A binder for this site on a thioredoxin family protein from Cyanophyceae faces a mixed chemical surface. Leucine, phenylalanine and alanine side chains on a strand and a neighbouring helix lie among arginines, aspartates and polar loops. Covering nonpolar groups is generally favorable, but stripping water from polar ones is costly unless they find new partners.

The target sequence: MTGRSQRRRTFLMASGGLASFLVGMGSLQQSRAAEMGKRMPEFAGIDTWLNSEPLTMKGLRGQVVGVQFWTFGCINCQRTLPHITSLYDTYADQGFVLVGVHTPEFPHERDLGNIEKAMQKWQIRYPVAVDNQFRTWRAYNNRYWPHLFLADRSGILRFDHIGEGRYGDIQRAVELLLQLNSAPQG

The starting minibinder, 89 residues long: QDYGAIFSDEELEQFYEEMKASGVPEQQILLFLKILRRNNREARKLPKYHFPSRSRRQYRSADEDDEDDEDDAYYYARARYADEEEEEE

This is the structural model for those sequences.
Amino acid sequence: MTGRSQRRRTFLMASGGLASFLVGMGSLQQSRAAEMGKRMPEFAGIDTWLNSEPLTMKGLRGQVVGVQFWTFGCINCQRTLPHITSLYDTYADQGFVLVGVHTPEFPHERDLGNIEKAMQKWQIRYPVAVDNQFRTWRAYNNRYWPHLFLADRSGILRFDHIGEGRYGDIQRAVELLLQLNSAPQG
Amino acid sequence: QDYGAIFSDEELEQFYEEMKASGVPEQQILLFLKILRRNNREARKLPKYHFPSRSRRQYRSADEDDEDDEDDAYYYARARYADEEEEEE
């Protein structure tokens, strides 16, 4: 069979495509890496933000983002707070943003005054999204308190941790994600 | 089922190449991949302690000491985070 003309037309396009294919392979590999991770969902249904203006995950591109689900009456959450606040204080100037998503377990945890008192007690300076309707909780398919999610500078989920502990691992994840796709001077 | 960052070996290899291309030192990449593999094992333990999300206070994960990783040098200093919570309780 001559296998010509139509198949050769495809191959003739491939001659220019060989160079484009090599460039496309690089682009495809980078696109595939971004597509293989899950994009962290937006902060759905948040009417009240504390310590900041309203934020969006889209607006946070370029920064490493931690999202911590918590509620102030949860003992496990409370035990994480010194470590999570220290993480924020250490890396905020390096392109790390932490958002506490306060999703209540009990009715008194829905009250803004109670949330604000807890934030003062625990010296929480990072932004807090008040998730009284569980909309961000459901968007993240979350099931636990506390639960930390980390997204890279492209908004792709790269790490998560449920419960207390592993704070050294969490810190190392933040440090590495800050290097990932960074634009250093060299 | 769809929550959390659980990565296949292929995805971890893609992370390796992405981190290498970003100029991350090899040792840091390998440490991060060990962390992610540990998270995969811990995520698989969660079904034993899972509770419905709204109806009950979630306690911290019942993080059993996983002494099976004794050659994991990255975790040798975990006594500071450990546990005392073994938790079990």
């Amino acid at each position: 069979m001559t296998g010509r003309s139509q198949r050769r037309r495809t191959f003739l396009m491939a001659s220019g495509g060989l160079a484009s294919f090599l460039v496309g392979m690089g682009s495809l590999q980078q696109s595939r890496a971004a597509e293989m991770g899950k994009r962290m969902p937006e902060f759905a249904g948040i009417d009240t933000w504390l310590n900041s203006e309203p934020l969006t995950m889209k607006g946070l591109r370029g920064q490493v983002v931690g999202v911590q689900f918590w509620t102030f009456g949860c003992i496990n959450c409370q035990r994480t707070l010194p470590h999570i606040t220290s993480l924020y204080d250490t890396y905020a100037d390096q392109g790390f943003v932490l958002v506490g998503v306060h999703t209540p377990e009990f009715p008194h945890e829905r009250d803004l005054g109670n949330i604000e008192k807890a934030m003062q007690k625990w010296q929480i300076r990072y932004p807090v999204a008040v998730d009284n309707q569980f909309r961000t909780w459901r968007a993240y398919n979350n099931r636990y308190w506390p639960h930390l999610f980390l997204a890279d500078r492209s908004g792709i989920l790269r790490f998560d941790h449920i419960g207390e502990g592993r704070y050294g691992d969490i810190q190392r994840a933040v440090e590495l994600l800050l290097q990932l796709n960074s634009a250093p001077q060299g | 089922q769809d929550y959390g960052a659980i990565f296949s070996d292929e995805e971890l290899e893609q992370f390796y190449e992405e981190m290498k291309a970003s100029g991350v030192p090899e040792q840091q990449i390998l440490l991060f991949l060990k962390i992610l593999r540990r998270n995969n094992r811990e995520a698989r333990k969660l079904p034993k302690y899972h509770f419905p999300s709204r109806s009950r206070r979630q306690y911290r994960s019942a993080d059993e000491d996983d002494e099976d990783d004794e050659d994991d040098a990255y975790y040798y200093a975990r006594a500071r985070y450990a546990d005392e919570e073994e938790e079990e309780e």

All structures and binding changes described here are computed predictions, not measurements.

In the starting model, the binder's first two helices meet the target around Arg158, Phe159, Leu176 and Leu180, while its N-terminal loop reaches the target's Asn141, Arg143 and Tyr144. Each variant makes substitutions in the best binder so far, called the template, and is compared with it.

## Variant 1: positions 2, 3 and 18

With Asp2→Pro, Tyr3→Phe and Glu18→Tyr, predicted binding is greatly improved. In helix 1, Glu18 forms a salt bridge with the target's Arg158 but also lies near its negatively charged Asp152. Tyrosine removes that repulsion, rests against target Ala33, Ala34, Arg158 and Leu180, and hydrogen-bonds to the backbone of Asn181.

The pose shifts, and in the N-terminal loop Phe3 settles among the target's Met40, Pro41, Tyr140, Phe149 and Leu157, a largely nonpolar group. Pro2 makes only glancing contact. Either new ring could contribute, and all three substitutions enter the template.

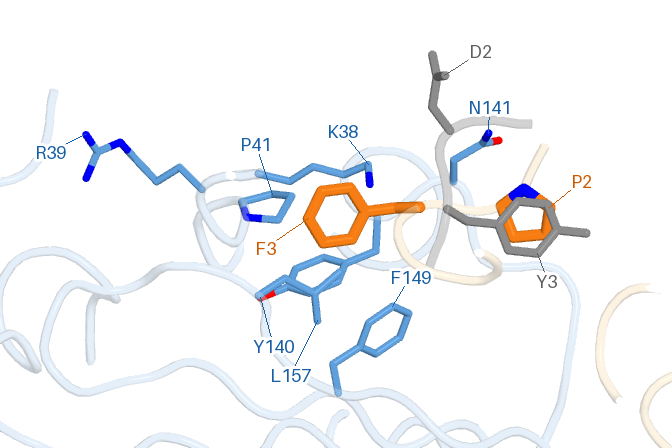
Tyr3→Phe and Asp2→Pro, with old side chains in gray, new ones in orange and target residues, including Pro41, Tyr140 and Phe149, in blue. Here and below, any dashes link polar atoms that lie close in one sampled model; the text goes by what most predictions agree on, which may be fewer bonds.

## Variant 2: positions 21 and 38

Ala21→Arg with Arg38→Lys is predicted to weaken binding sharply. In helix 2, Arg38 lies against the target's Arg166, despite their like charges, and pairs with its Asp169. Lysine keeps the charge but holds neither contact, perhaps because it lacks the flat guanidinium group that lets arginines stack. Arg21 finds no lasting partner where alanine grazed target Gln30. The template stays.

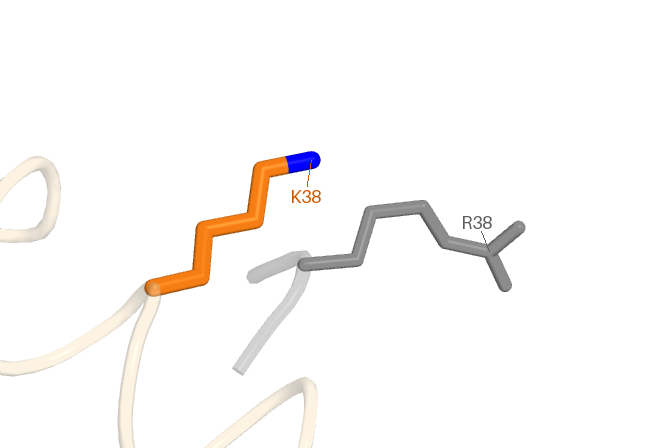
Arg38→Lys, with the old binder overlaid on the new pose and no target residue near enough to draw.

## Variant 3: positions 3 and 47

The variant carrying Phe3→Ala and Pro47→Glu is expected to be a stronger binder. Ala3 gives up the phenylalanine's extensive contacts and sits against the target's Tyr144. In helix 2, Pro47 only brushed that tyrosine, and Glu47 has no stable contact.

As the pose shifts, the binder's Gln1 and Ser22 gain hydrogen bonds to target Arg143 and Asn181, respectively, while its Arg38 loses the salt bridge. These exchanges do not clearly explain the gain, but they suggest that a ring at position 3 is dispensable. Both substitutions are carried forward.

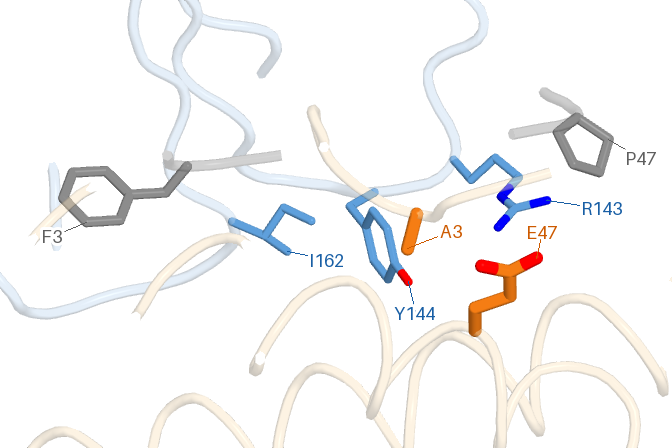
Phe3→Ala and Pro47→Glu near target Arg143, Tyr144 and Ile162, with the old binder overlaid on the new pose.

## Variant 4: positions 36 and 39

Together, Leu36→Tyr and Asn39→Gly are expected to hurt badly. Both sit in helix 2, facing a target strand: Leu36 touches its Phe159, and Asn39 hydrogen-bonds to the backbone of its Asp160. Both interactions disappear. Tyrosine may be too bulky or polar for the leucine's place, while glycine has no side chain to bond with and tends to loosen helices. Neither is kept.

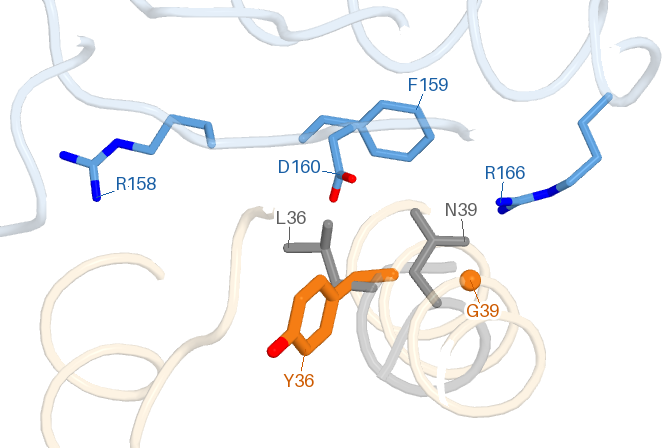
Asn39→Gly and Leu36→Tyr beside target Arg158, Phe159, Asp160 and Arg166.

## Variant 5: positions 18 and 19

After Tyr18→Arg and Met19→Ile, predicted binding is greatly reduced. In the template, Tyr18 lies on the target's Arg158 and Leu180, and Met19 covers its Leu176 and Leu180. The variant cannot be placed reliably, so its contacts are unknown. Arginine could be repelled by target Arg158, and branched isoleucine may lack methionine's reach. The template is retained.

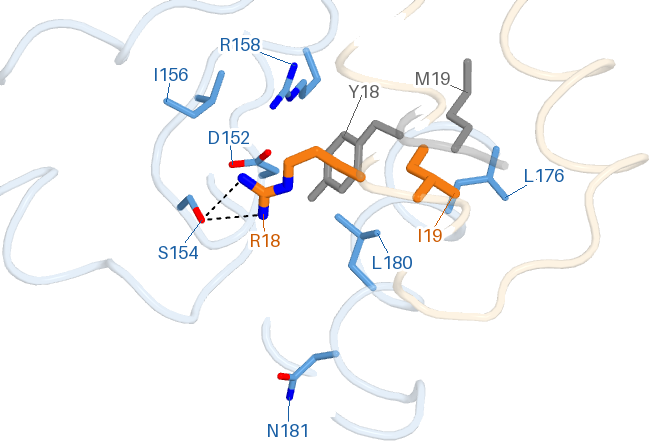
Tyr18→Arg and Met19→Ile with target residues including Arg158, Leu176 and Leu180.

## Variant 6: positions 18 and 28

Combining Tyr18→Leu with Gln28→Arg is predicted to be very harmful. In a shifted pose, Leu18 meets the target's Leu176 and Gln179 instead of the tyrosine's partners, and has no hydroxyl to offer Asn181. In helix 2, Gln28 touched target Leu176 and hydrogen-bonded to Gln179, whereas Arg28 merely skims the target's like-charged Arg172. Lost packing and hydrogen bonding at either position could be responsible, and the pair is dropped.

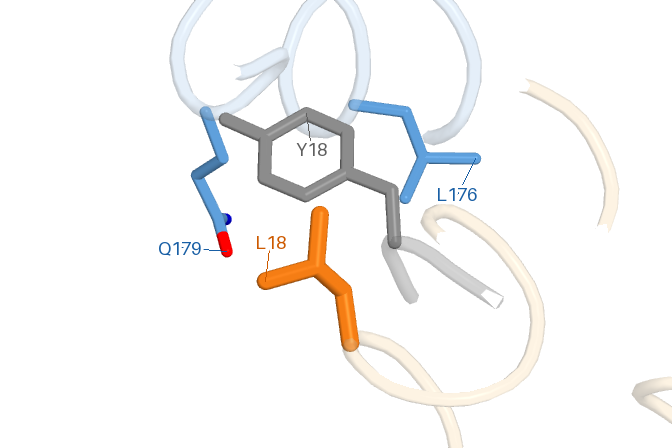
Tyr18→Leu near target Leu176 and Gln179, with the old binder superimposed on the new pose.

## Variant 7: positions 25 and 75

Pro25→Gly and Tyr75→Phe leave predicted binding essentially unchanged. Pro25, in the loop after helix 1, has only a faint contact with the target's Gln179, which glycine loses. Position 75, in helix 4, has no persistent partner with either ring. The pose shifts, but little interface chemistry seems to be at stake, and the template stands.

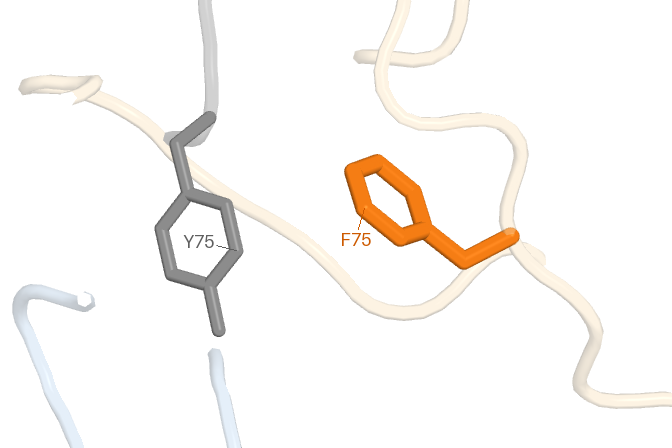
Tyr75→Phe, with the old binder laid over the new pose and no target residue within drawing range.

## Variant 8: positions 2, 18 and 32

A much weaker binder is expected from Pro2→Ala, Tyr18→Leu and Phe32→Trp. The template's Pro2 is peripheral, but its Phe32, in helix 2, fits against the target's nonpolar Phe159, Ala173 and Leu176. No dependable pose emerges for the variant. Tryptophan might crowd that patch while leucine sacrifices the broad contacts of Tyr18, though the effects cannot be separated. None is adopted.

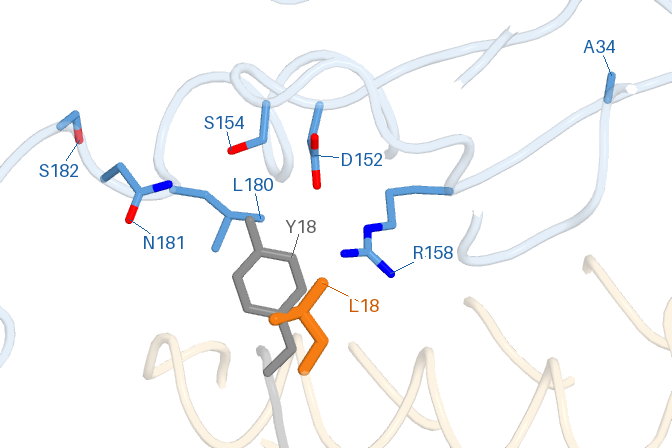
Tyr18→Leu with target residues including Ala34, Arg158 and Leu180.

## Variant 9: positions 18, 75 and 76

Tyr18→Leu, Tyr75→Leu and Tyr76→Phe are predicted to weaken binding. Leu18 retains the target's Leu180 but loses its Gln30, Ala33, Ala34 and Arg158. The hydrogen bonds from binder positions 18 and 22 to the target's Asn181 backbone also vanish.

Positions 75 and 76 have no steady contact before or after, making position 18 the likeliest cause. Hydrophobicity alone apparently cannot replace a long, flat ring with a polar tip. The template keeps its tyrosines.

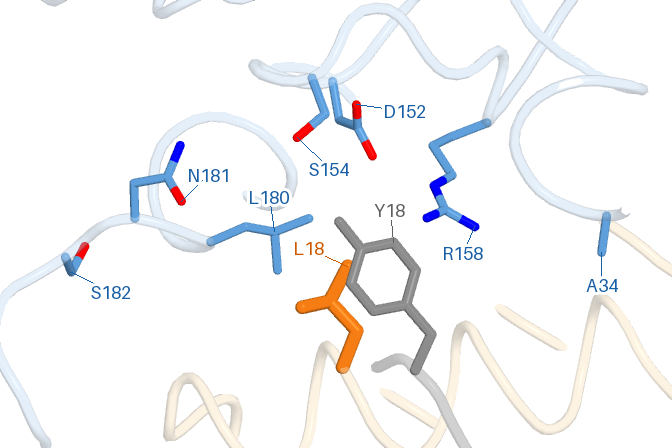
Tyr18→Leu beside target residues including Arg158, Leu180 and Asn181.

## Variant 10: positions 5, 18 and 87

Predicted binding falls steeply with Ala5→Gly, Tyr18→Ile and Glu87→Gln. Gly5 preserves the loop's backbone hydrogen bond to the target's Asp160, and position 87 in helix 4 remains without a partner. Ile18, however, scarcely reaches target Arg158, and the binder adopts a different pose. Losing the tyrosine is a plausible cause, possibly compounded by glycine's flexibility. The variant is set aside.

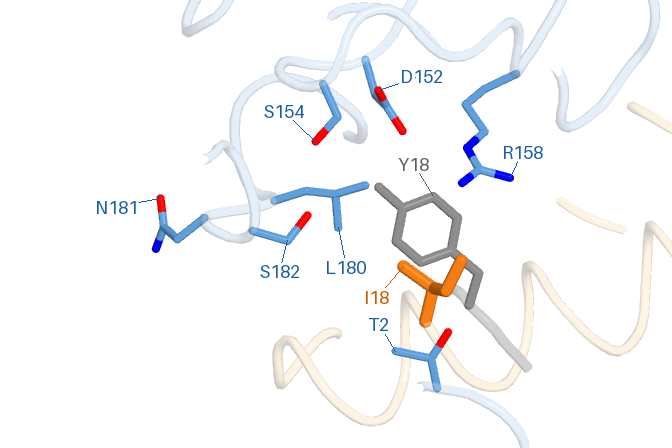
Tyr18→Ile with target residues including Asp152, Arg158 and Leu180.

## Variant 11: positions 15, 24 and 39

Phe15→Met, Val24→Asp and Asn39→Asp are expected to hurt severely. The binder sits differently, with Met15 in helix 1 touching the target's Leu176 and Leu180, where phenylalanine covered Arg158 and Leu180. Loop residue 24 trades nonpolar contact with target Leu176 for a salt bridge to Arg172.

Asp39 loses the hydrogen bond to the target's Asp160 backbone, perhaps because a carboxylate cannot donate one as an amide can. The new salt bridge does not appear to compensate, and the template is unaltered.

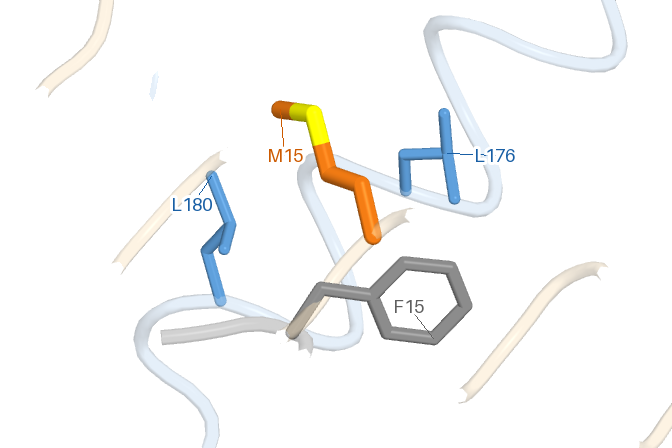
Phe15→Met near target Leu176 and Leu180, with the old binder overlaid on the new pose.

## Variant 12: positions 1 and 79

Gln1→Asn with Ala79→Met is predicted to be harmless, with no clear benefit. The shorter Asn1 loses the hydrogen bonds of Gln1 to the target's Asn141 and Arg143, while position 79 in helix 4 stays unengaged. Elsewhere, binder Val24 gains contact with target Gln179, and binder Arg38 regains its salt bridge. These changes may cancel, or bonds at a chain end may be worth little. The template remains.

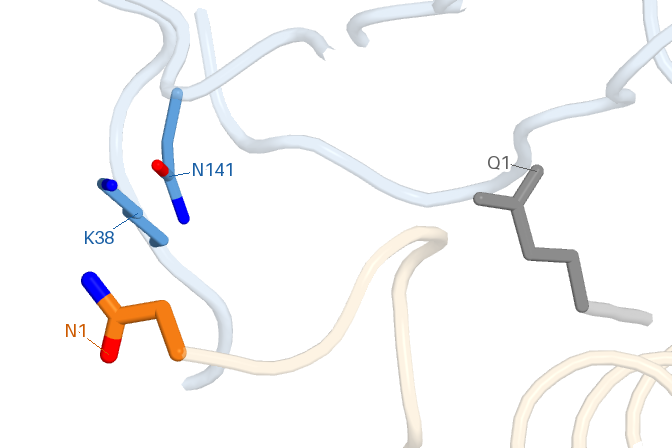
Gln1→Asn near target Lys38 and Asn141, with the old binder superimposed on the new pose.

## Variant 13: positions 21, 28 and 86

With Ala21→Asp, Gln28→Asn and Glu86→Trp, predicted binding is reduced. Asn28 keeps the amide but is a methylene shorter, which may be why it misses the target's Gln179 and hardly reaches Leu176. Asp21 and Trp86 lose their predecessors' marginal contacts. The binder's Tyr18 and Ser22 also lose their hydrogen bonds to target Asn181, so the disturbance extends beyond the substituted positions. Nothing is carried forward.

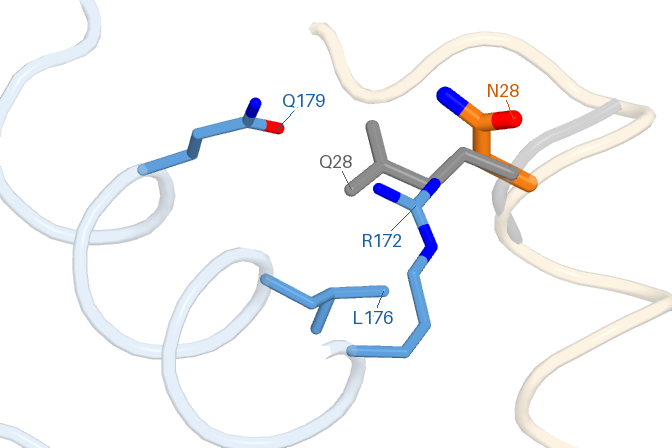
Gln28→Asn beside target Arg172, Leu176 and Gln179.

## Variant 14: positions 75 and 89

Tyr75→Trp and Glu89→Ser are expected to make little difference. The larger ring at position 75 still finds no steady partner, and serine at the C-terminus gives up only a fleeting contact with the target's Arg166. Both positions appear peripheral, and the template stays as it is.

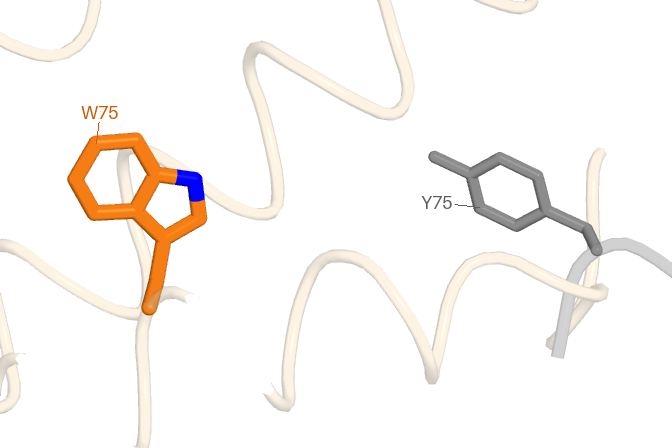
Tyr75→Trp, with the old binder overlaid on the new pose and no target residue close enough to show.

## Variant 15: positions 36, 46 and 76

Introducing Leu36→Phe, Leu46→Met and Tyr76→Arg is predicted to weaken binding greatly. Phe36 contacts the target's Arg158 instead of Phe159. Further along helix 2, Met46 sits more firmly than leucine against target Tyr144 and Ile162, while position 76 still lacks a partner. The binder's Gln1, Ala3 and Ser22 all lose interactions as the pose shifts. A ring at position 36 may alter how the helix seats, although that substitution is not isolated. All three are discarded.

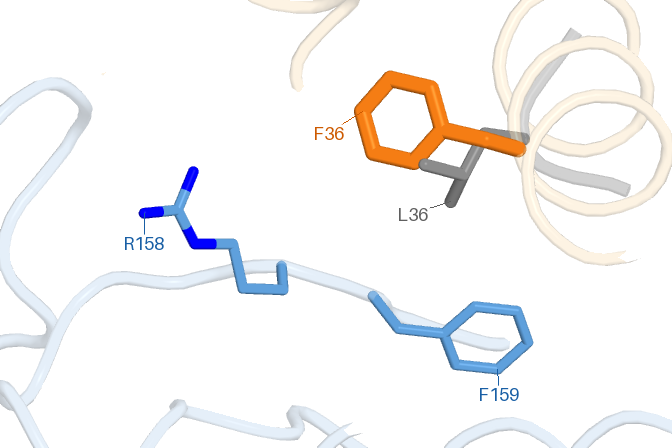
Leu36→Phe beside target Arg158 and Phe159.

## Variant 16: positions 5 and 18

Ala5→Asp and Tyr18→Gln are expected to give a far weaker binder. The modelled placement is too uncertain to assign new contacts. Ala5 bonds through its backbone to the target's Asp160, so aspartate there could bring like charges together. Glutamine can form hydrogen bonds but lacks the aromatic face that Tyr18 presents to target Arg158. The template is kept.

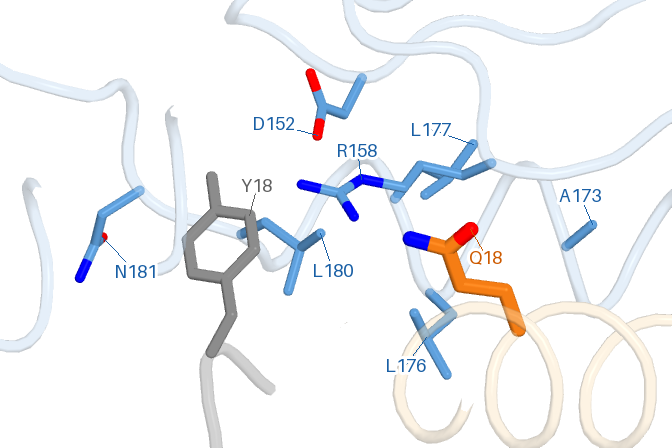
Tyr18→Gln, with the variant laid onto the template's pose, near target residues including Arg158, Leu180 and Asn181.

## Variant 17: positions 22, 36 and 80

The combination of Ser22→Val, Leu36→His and Arg80→His is predicted to be highly harmful. In helix 1, Ser22 touches the target's Leu180 and hydrogen-bonds to its Asn181 backbone; valine has no hydroxyl and only grazes them. The more polar His36 loses target Phe159, and position 80 in helix 4 has no lasting contact either way. The binder takes a different pose, plausibly because of the changes at 22 and 36, and the variant is not kept.

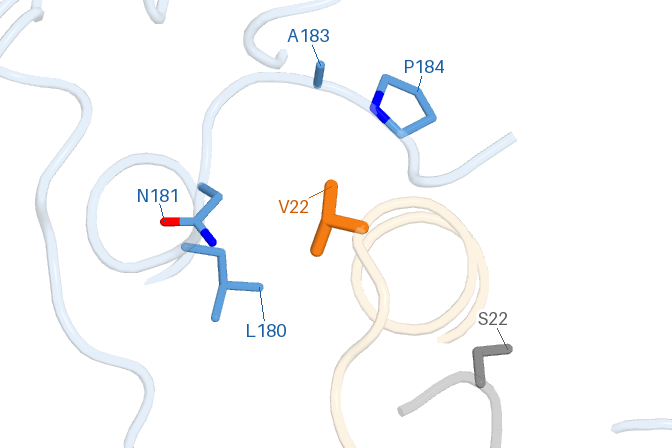
Ser22→Val near target Leu180, Asn181, Ala183 and Pro184, with the old binder laid over the new pose.

## What the target asks of a binder

The best design overall is variant 3, with a confidently modelled interface and predicted binding far stronger than at the start. Its net substitutions are Asp2→Pro, Tyr3→Ala, Glu18→Tyr and Pro47→Glu.

Its sequence: QPAGAIFSDEELEQFYEYMKASGVPEQQILLFLKILRRNNREARKLEKYHFPSRSRRQYRSADEDDEDDEDDAYYYARARYADEEEEEE

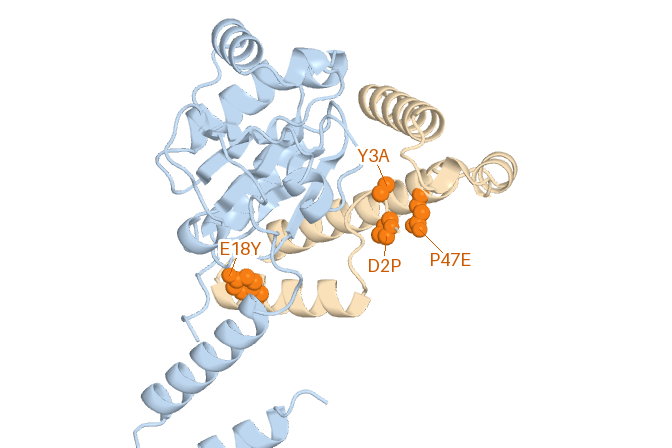
The final complex, with the target in pale blue, the binder in pale orange and side chains that differ from the start as orange spheres.

Because substitutions always come in groups, preferences at single positions are inferences. The predictions most consistently favor tyrosine at binder position 18, where it spans the target's Ala33, Ala34, Arg158 and Leu180 and bonds to the Asn181 backbone. Every variant replacing it, whether with leucine, isoleucine, glutamine or arginine, is predicted to bind more weakly.

The predictions also favor a nonpolar binder face of Phe15, Met19, Val24, Phe32 and Leu36 over the target's Phe159, Ala173, Leu176 and Leu180. Around it, they favor polar side chains of suitable reach: Ser22 for target Asn181, Gln28 for target Gln179, Asn39 for the target's Asp160 backbone, and possibly Arg38 against target Arg166.

A small residue suffices at binder position 3, and the chain ends and positions 25, 75 and 79 tolerate the changes tried, with no predicted gain. The changes to avoid, on these predictions, are removing Tyr18, putting a ring in place of Leu36, shortening or charging the amides at 28 and 39, and adding charge to the nonpolar face.